The target was the VRR-NUC domain-containing protein from Fusobacterium.

Target sequence: MKKSEREIEAYLVKSIKNKNGLCMKWTSPGNAGVPDRIVIVPGGDVYFVELKAEGKREDLSPLQRNFINKLKNLNCDARVIASFKEVDEFIEEVMPNEVYTT

Starting nanobody (VHH), numbered sequentially along the chain: EVQLVESGGGLVQPGGSLRLSCAASGRTESIFLMAWYRQAPGKGRELVAGIIIGGNDLYADSVKGRFTISRDNAKNTLYLQMNSLRPEDTAVYYCAAYTIEIVSESDPEGGVQKYWGQGTLVTVSS

Folding the sequences together gives this model.
Amino acid sequence: MKKSEREIEAYLVKSIKNKNGLCMKWTSPGNAGVPDRIVIVPGGDVYFVELKAEGKREDLSPLQRNFINKLKNLNCDARVIASFKEVDEFIEEVMPNEVYTT
Amino acid sequence: EVQLVESGGGLVQPGGSLRLSCAASGRTESIFLMAWYRQAPGKGRELVAGIIIGGNDLYADSVKGRFTISRDNAKNTLYLQMNSLRPEDTAVYYCAAYTIEIVSESDPEGGVQKYWGQGTLVTVSS
């Protein structure tokens, strides 16, 4: 069964917390089209994550699309996550074993 | 450009309390996220707590219930209230600030920058 945006968001929050990161809601009214979540990892890197329901990955408003593209063009990691599988892949990517001593 | 200066570290007995401060100066209006990190000798840096400006705060499990992150917006100062300190809390504590500068959709200025303070040493020893 397809997962809702809320279910995928909850899974992301739990998965990040289990790996000693923080997944924080970004609800600032001063920035239109901002991603739903800011993820901070133990190494200090920051990731901007827009959540969508499964099957709705491409359902971005023009403001959301523009903001995400601007972040990408400035070498920031901004992405859409729209499944539990994509959450798992994100965790594997940003929480690698090589982050032992730095 | 943002400058961060931590203070409030020191020697304290187990069970004691300390309050760390991080004064931010410079172009502070673009700060959207501040955090405390710590690094014990010979160990990797770990995230302690974070706060989104105007939003939520979150804590690492190892400090939840004992530490409180807060920010005085008028003073641009981040705080970490540390209670019930344990020897394993011994570390250099670093303040971090993250800025984002998105002026307009048509303006390519902007991006995310990360700034660190010099650190303040906390020693918890019986």
């Amino acid at each position: 069964m397809k997962k809702s945006e809320r279910e995928i968001e909850a899974y992301l929050v739990k998965s990040i917390k289990n790996k000693n990161g923080l997944c924080m809601k970004w609800t600032s009214p001063g920035n239109a089209g901002v991603p739903d979540r800011i993820v901070i990892v133990p190494g200090g890197d920051v990731y901007f994550v827009e959540l969508k329901a499964e099957g709705k990955r491409e359902d971005l408003s023009p403001l959301q699309r523009n903001f995400i593209n601007k972040l990408k063009n400035l070498n920031c990691d901004a992405r859409v996550i729209a499944s539990f599988k994509e959450v798992d892949e994100f965790i594997e990517e940003v929480m690698p074993n090589e982050v032992y001593t730095t | 450009e943002v400058q961060l200066v931590e203070s409030g570290g020191g020697l304290v007995q187990p069970g004691g309390s300390l309050r760390l401060s991080c004064a931010a100066s410079g172009r502070t209006e673009s700060i959207f996220l501040m955090a405390w990190y710590r690094q014990a000798p010979g160990k990797g840096r770990e995230l302690v707590a974070g706060i989104i400006i105007g939003g939520n705060d979150l804590y690492a499990d190892s400090v939840k219930g004992r530490f409180t992150i807060s920010r005085d917006n008028a003073k641009n100062t981040l705080y970490l209230q540390m209670n019930s300190l344990r020897p394993e809390d011994t570390a250099v504590y670093y303040c971090a600030a993250y800025t984002i500068e998105i002026v307009s959709e048509s303006d390519p200025e902007g991006g995310v920058q990360k700034y660190w303070g010099q650190g303040t040493l906390v020693t918890v020893s019986s």

All structures and outcomes here were computational predictions, assessed at the binding interface rather than measured.

## Design 1: Y98->H and K114->H

In the starting binder, the first reference, CDR3 residues Y98 and K114 both hydrogen-bonded to the backbone of target G44. Y98 also packed against target V46, and K114 formed a salt bridge with target D45. The double histidine variant was predicted to lose affinity. No reliable pose emerged, but histidine, shorter and mostly uncharged, probably replaced neither residue well.

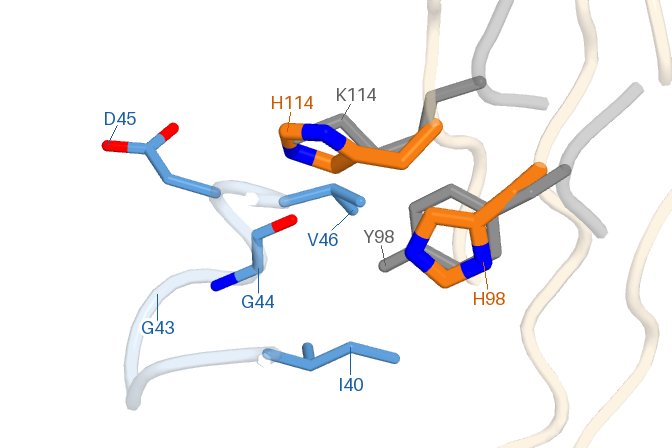
Y98->H and K114->H near target G44, D45 and V46, with old side chains gray, new ones orange and target residues blue. Dashes in these pictures mark polar contacts in a single prediction; the text counts only contacts that most of the models share.

## Design 2: G111->Y and K114->M

In CDR3, G111 grazed target L74 and C76, while K114 paired with target D45. These mutations made for a worse predicted binder, with an uncertain placement. Methionine lacked the charge for the salt bridge, and tyrosine may have crowded the loop.

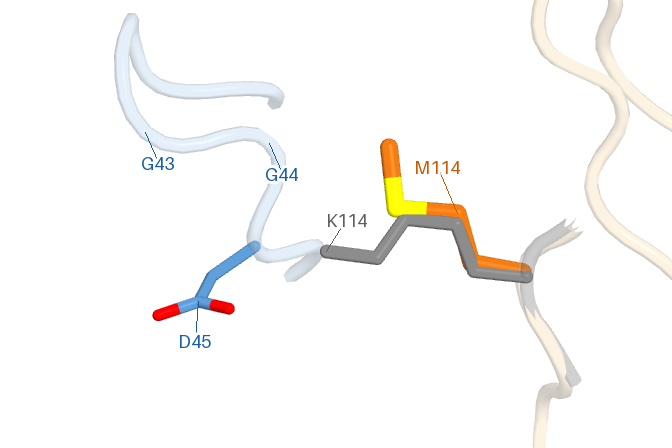
K114->M beside target G43, G44 and D45, overlaid on the reference pose.

## Design 3: D57->I and K114->L

D57 in CDR2 lightly touched target M24, and K114 engaged target G44 and D45. Relative to the reference, the mutations seemed to disfavor the modelled complex. The pose was unresolved, but leucine could make neither of lysine's polar contacts, a plausible cost.

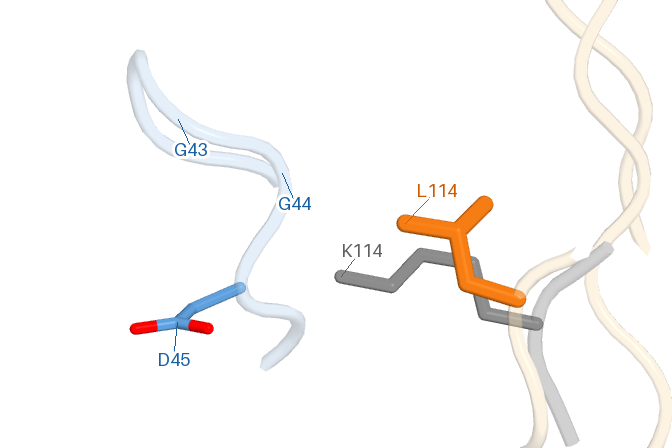
K114->L beside target G43, G44 and D45.

## Design 4: L33->I and G111->K

L33 in CDR1 rested on target M24 and I40, and G111 lay beside target L74 and C76. The prediction classed this pair as affinity-reducing. Without a dependable structure, it was unclear whether isoleucine's different branching or lysine's bulk and charge mattered more.

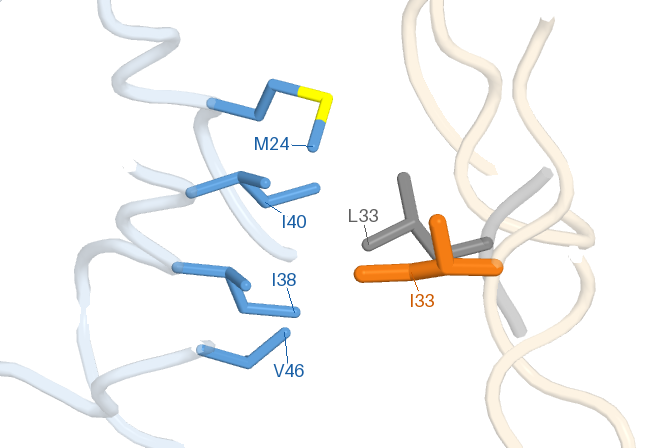
L33->I among target M24, I38, I40 and V46.

## Design 5: G50->D and Y59->R

Both CDR2 residues brushed target L22, and G50 also bordered target M24. Computationally, the variant bound unfavorably compared with the reference. It could not be placed confidently, though aspartate may have put a poorly solvated charge against hydrophobic side chains.

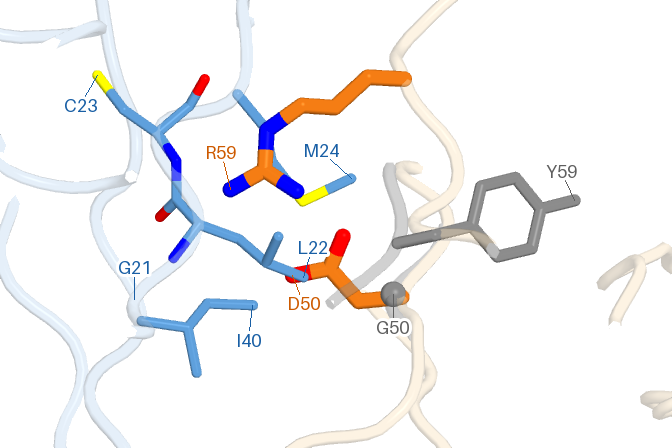
G50->D and Y59->R near target L22 and M24, overlaid on the reference pose.

## Design 6: I52->V and I100->E

I52 in CDR2 packed against target M24 and W26, and I100 in CDR3 against target F48. The variant was expected to lose affinity. Its binding geometry was uncertain, but both mutations plausibly weakened hydrophobic packing, one by shortening a side chain and the other by adding charge.

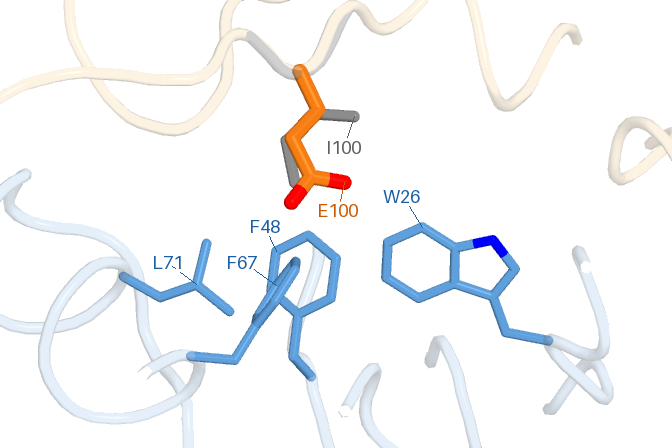
I100->E near target W26, F48, F67 and L71, overlaid on the reference pose.

## Design 7: L33->V and G110->P

Binder L33 contacted target M24 and I40, while G110 in CDR3 scarcely reached target L74. The pair gave a worse binder in the prediction, and no trustworthy pose. Valine may have been too short, or proline may have restricted the loop.

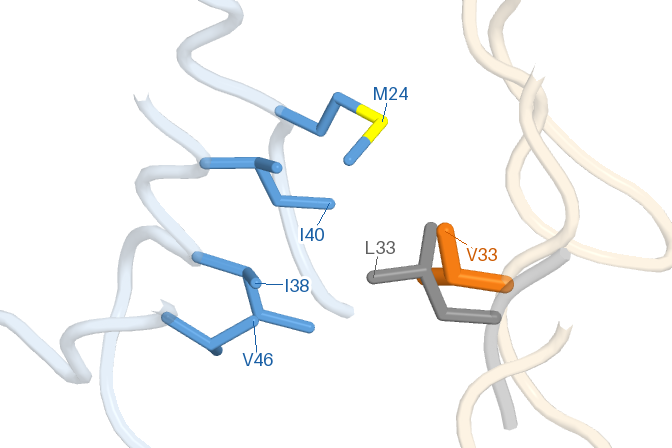
L33->V among target M24, I38, I40 and V46.

## Design 8: L58->D and I102->L

L58 in CDR2 lay against target L22 and M24, and I102 in CDR3 against target F67. Relative to the reference, these mutations seemed to strongly favor complex formation in the model. Both were carried forward in a new reference.

D58 kept the old packing and added a salt bridge to target K17. L102 retained target F67 and gained a backbone hydrogen bond to target K70. Elsewhere, the backbone of binder Y59 bonded to target K17 and binder I52 reached target I38, although binder L33 lost target M24. Pairing an acid with the lysine bordering a hydrophobic patch probably helped, but neither mutation was tested alone.

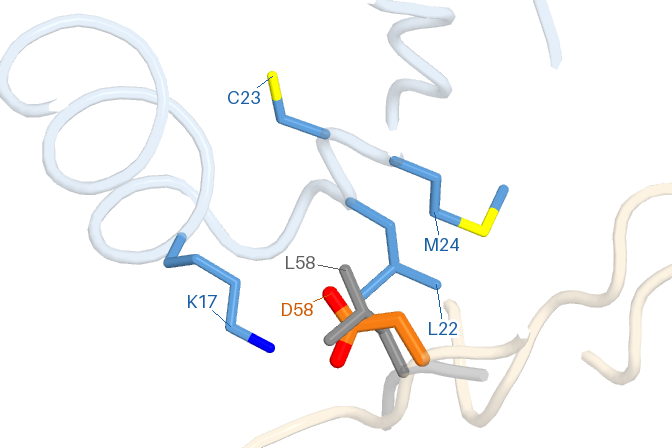
L58->D beside target K17, L22, C23 and M24.

## Design 9: Y98->A and K114->L

Binder Y98 hydrogen-bonded to target G44 and packed against it and V46, while binder K114 touched target G44 and paired with D45. The variant was predicted to lose a great deal of affinity. A98 made no stable contact, and L114 kept only its packing. New contacts from binder F32 and Y37 apparently could not compensate.

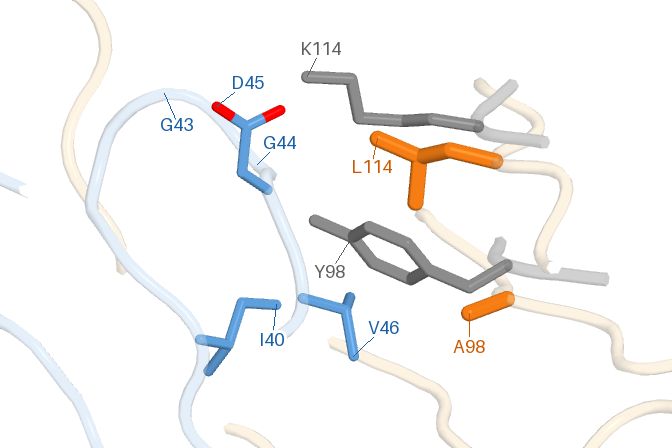
Y98->A and K114->L near target G44, D45 and V46.

## Design 10: G50->S and K114->P

Binder G50 skirted target L22 and M24, and K114 held its salt bridge to target D45. The mutations made for a much worse predicted binder, with no reliable placement. Proline removed the charge and may have distorted CDR3, while serine's share remained unknown.

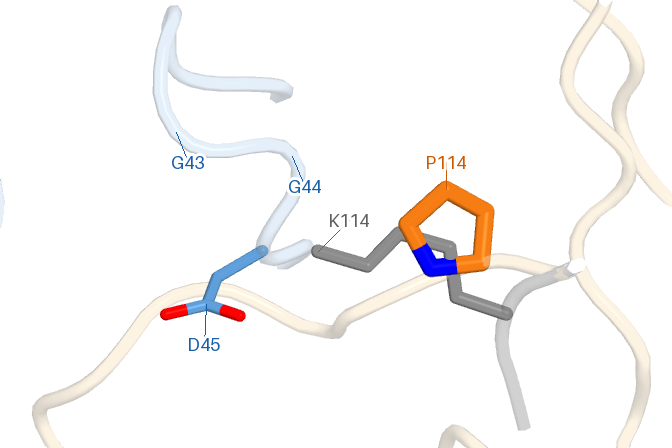
K114->P beside target G43, G44 and D45, overlaid on the reference pose.

## Design 11: Y98->I and G110->E

Binder Y98 engaged target G44 and V46, and G110 grazed target L74. In the model, this pair appeared to disfavor complex formation. I98 retained the V46 packing but lost the G44 hydrogen bond, E110 found no lasting partner, and binder V112 lost target F48. Hydrophobicity alone therefore seemed insufficient at position 98.

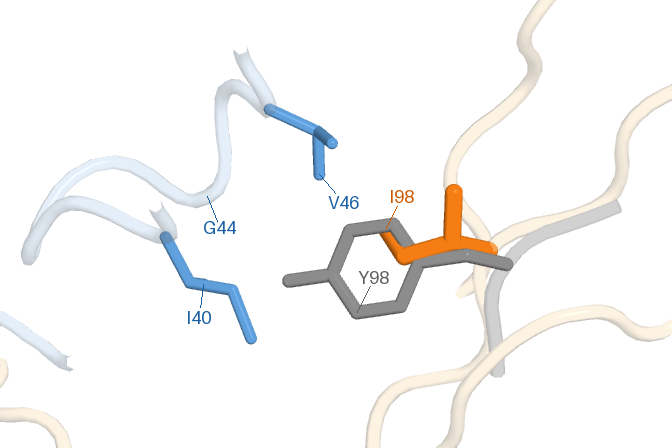
Y98->I near target I40, G44 and V46.

## Design 12: Y98->S and S106->D

In CDR3, Y98 spanned target G44 and V46, whereas S106 had no consistent contact. The computed effect was strongly affinity-reducing, and the pose was unresolved. Serine kept a hydroxyl at position 98 but probably lacked the reach and packing surface of tyrosine's ring.

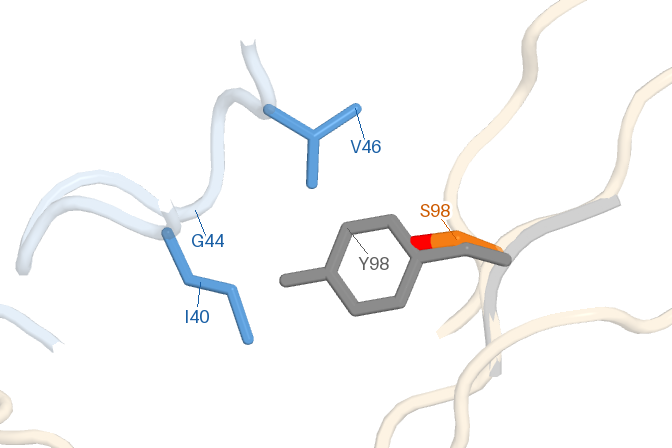
Y98->S near target I40, G44 and V46, overlaid on the reference pose.

## Design 13: G55->A and Y59->W

In CDR2, G55 brushed target T27, and the Y59 backbone hydrogen-bonded to target K17. Computationally, the variant bound less favorably than the reference. A55 grazed target P29, W59 had no stable contact, and binder D58 lost its salt bridge to K17. Binder I52 also lost target W26, suggesting that added bulk had shifted the loop.

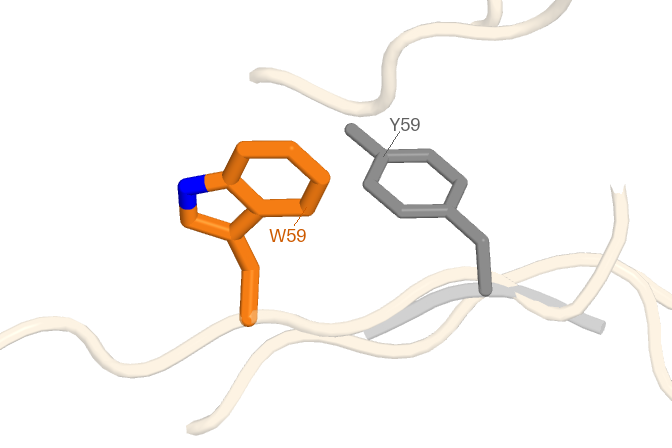
Y59->W with the old binder overlaid on the new pose, and no target residue close enough to draw.

## Design 14: I52->Y and V112->A

Binder I52 nestled against target M24, W26 and I38, and V112 in CDR3 against target V46 and F48. The variant was predicted to suffer a large loss of affinity. No convincing pose was found, but tyrosine may have overfilled one hydrophobic site while alanine underfilled the other.

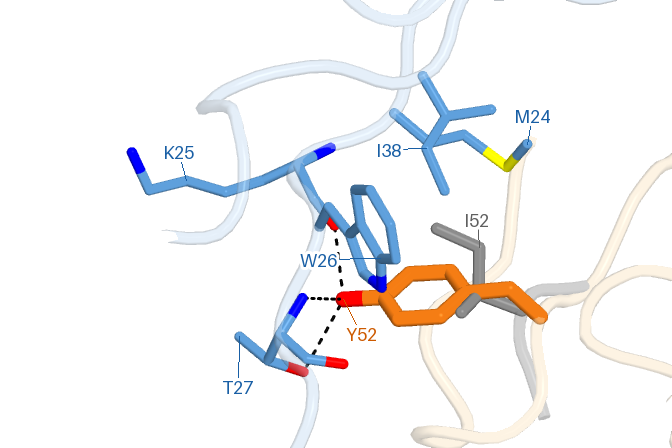
I52->Y among target M24, W26 and I38.

## Design 15: I52->L and T99->V

Binder I52 contacted target M24, W26 and I38, while T99 in CDR3 had no regular target partner. The pair left predicted binding essentially unchanged and was not kept. L52 preserved all three contacts, and V99 made none. Gains elsewhere, including a hydrogen bond from binder N56 to target T27, may have offset losses that included binder K114's salt bridge.

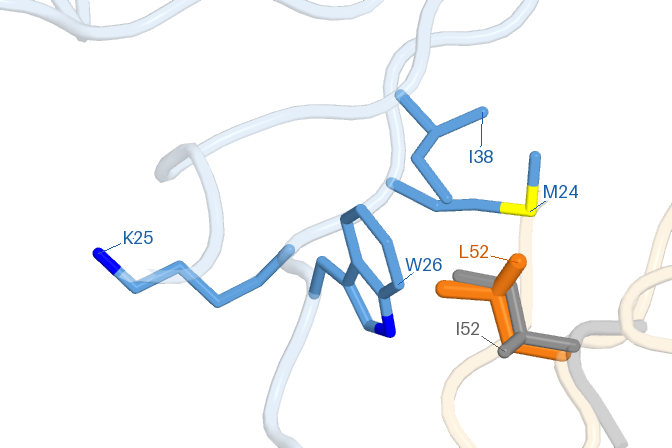
I52->L among target M24, W26 and I38.

## Design 16: D57->T and V103->P

Binder D57 lightly touched target M24, and V103 in CDR3 had no persistent contact. Relative to the reference, the mutations seemed to favor the modelled complex, and both were carried into a new reference.

T57 still only grazed M24, and P103 just reached target N75, so their own contacts explained little. However, binder L33 gained packing against target M24 and V46, and binder D58 hydrogen-bonded to the backbone of target C23, although framework Y37 lost target P42. The benefit may have been indirect, through loop shape.

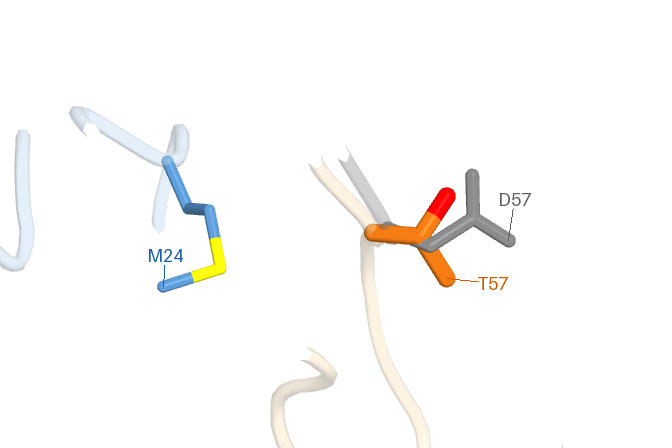
D57->T beside target M24.

## Design 17: I52->L and V112->T

Binder I52 packed against target M24, W26 and I38, and V112 against target V46 and F48. The prediction marked this pair as affinity-reducing. L52 kept its partners, but T112 lost F48, and binder L33 lost V46. Since leucine had been tolerated in design 15, threonine's polar hydroxyl on a hydrophobic surface was the likelier cause.

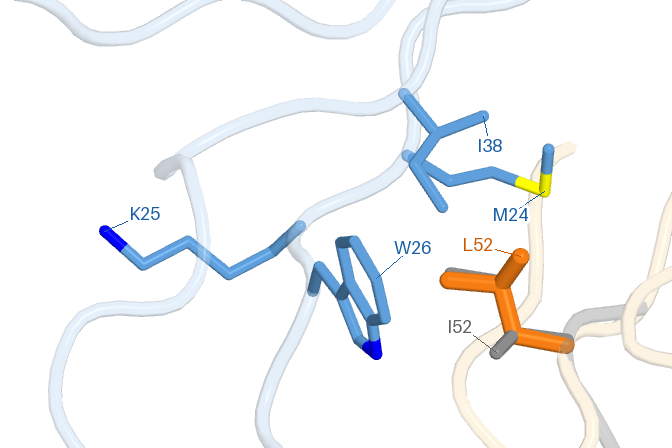
I52->L near target M24, K25, W26 and I38.

## What the predictions favored

Design 16, carrying D57->T, L58->D, I102->L and V103->P, was best overall. Its predicted binding was far better than the start's, and its interface was modelled with moderate confidence.

Final sequence: EVQLVESGGGLVQPGGSLRLSCAASGRTESIFLMAWYRQAPGKGRELVAGIIIGGNTDYADSVKGRFTISRDNAKNTLYLQMNSLRPEDTAVYYCAAYTIELPSESDPEGGVQKYWGQGTLVTVSS

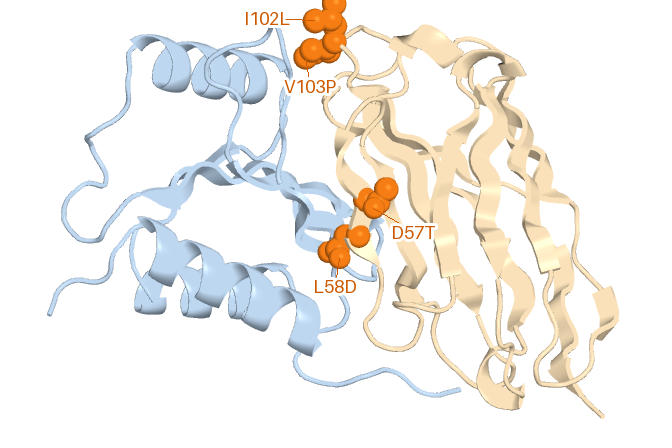
The final complex, with the target pale blue, the binder pale orange and side chains differing from the start as orange spheres.

The predictions favored hydrophobic side chains over the target surface formed by L22, M24, W26, I38, I40, V46 and F48. Binder F32, L33, L47, I52 and V112 covered it, while I100 and L102 met target L74. Fit appeared to matter, with leucine preferred at 33, isoleucine or leucine at 52, and valine at 112.

Around this core, they favored complementary polar groups: acidic D58 and D61 facing target K17, tyrosine at 98 reaching the backbone of target G44, and lysine at 114 facing target D45.

Mutations came in pairs, so individual lessons remained inferences. Still, every design replacing Y98 or K114 had weaker predicted binding. The predictions also argued against shrinking the hydrophobic core residues, making them polar or charged, and enlarging the binder's glycines at 50, 55, 110 and 111.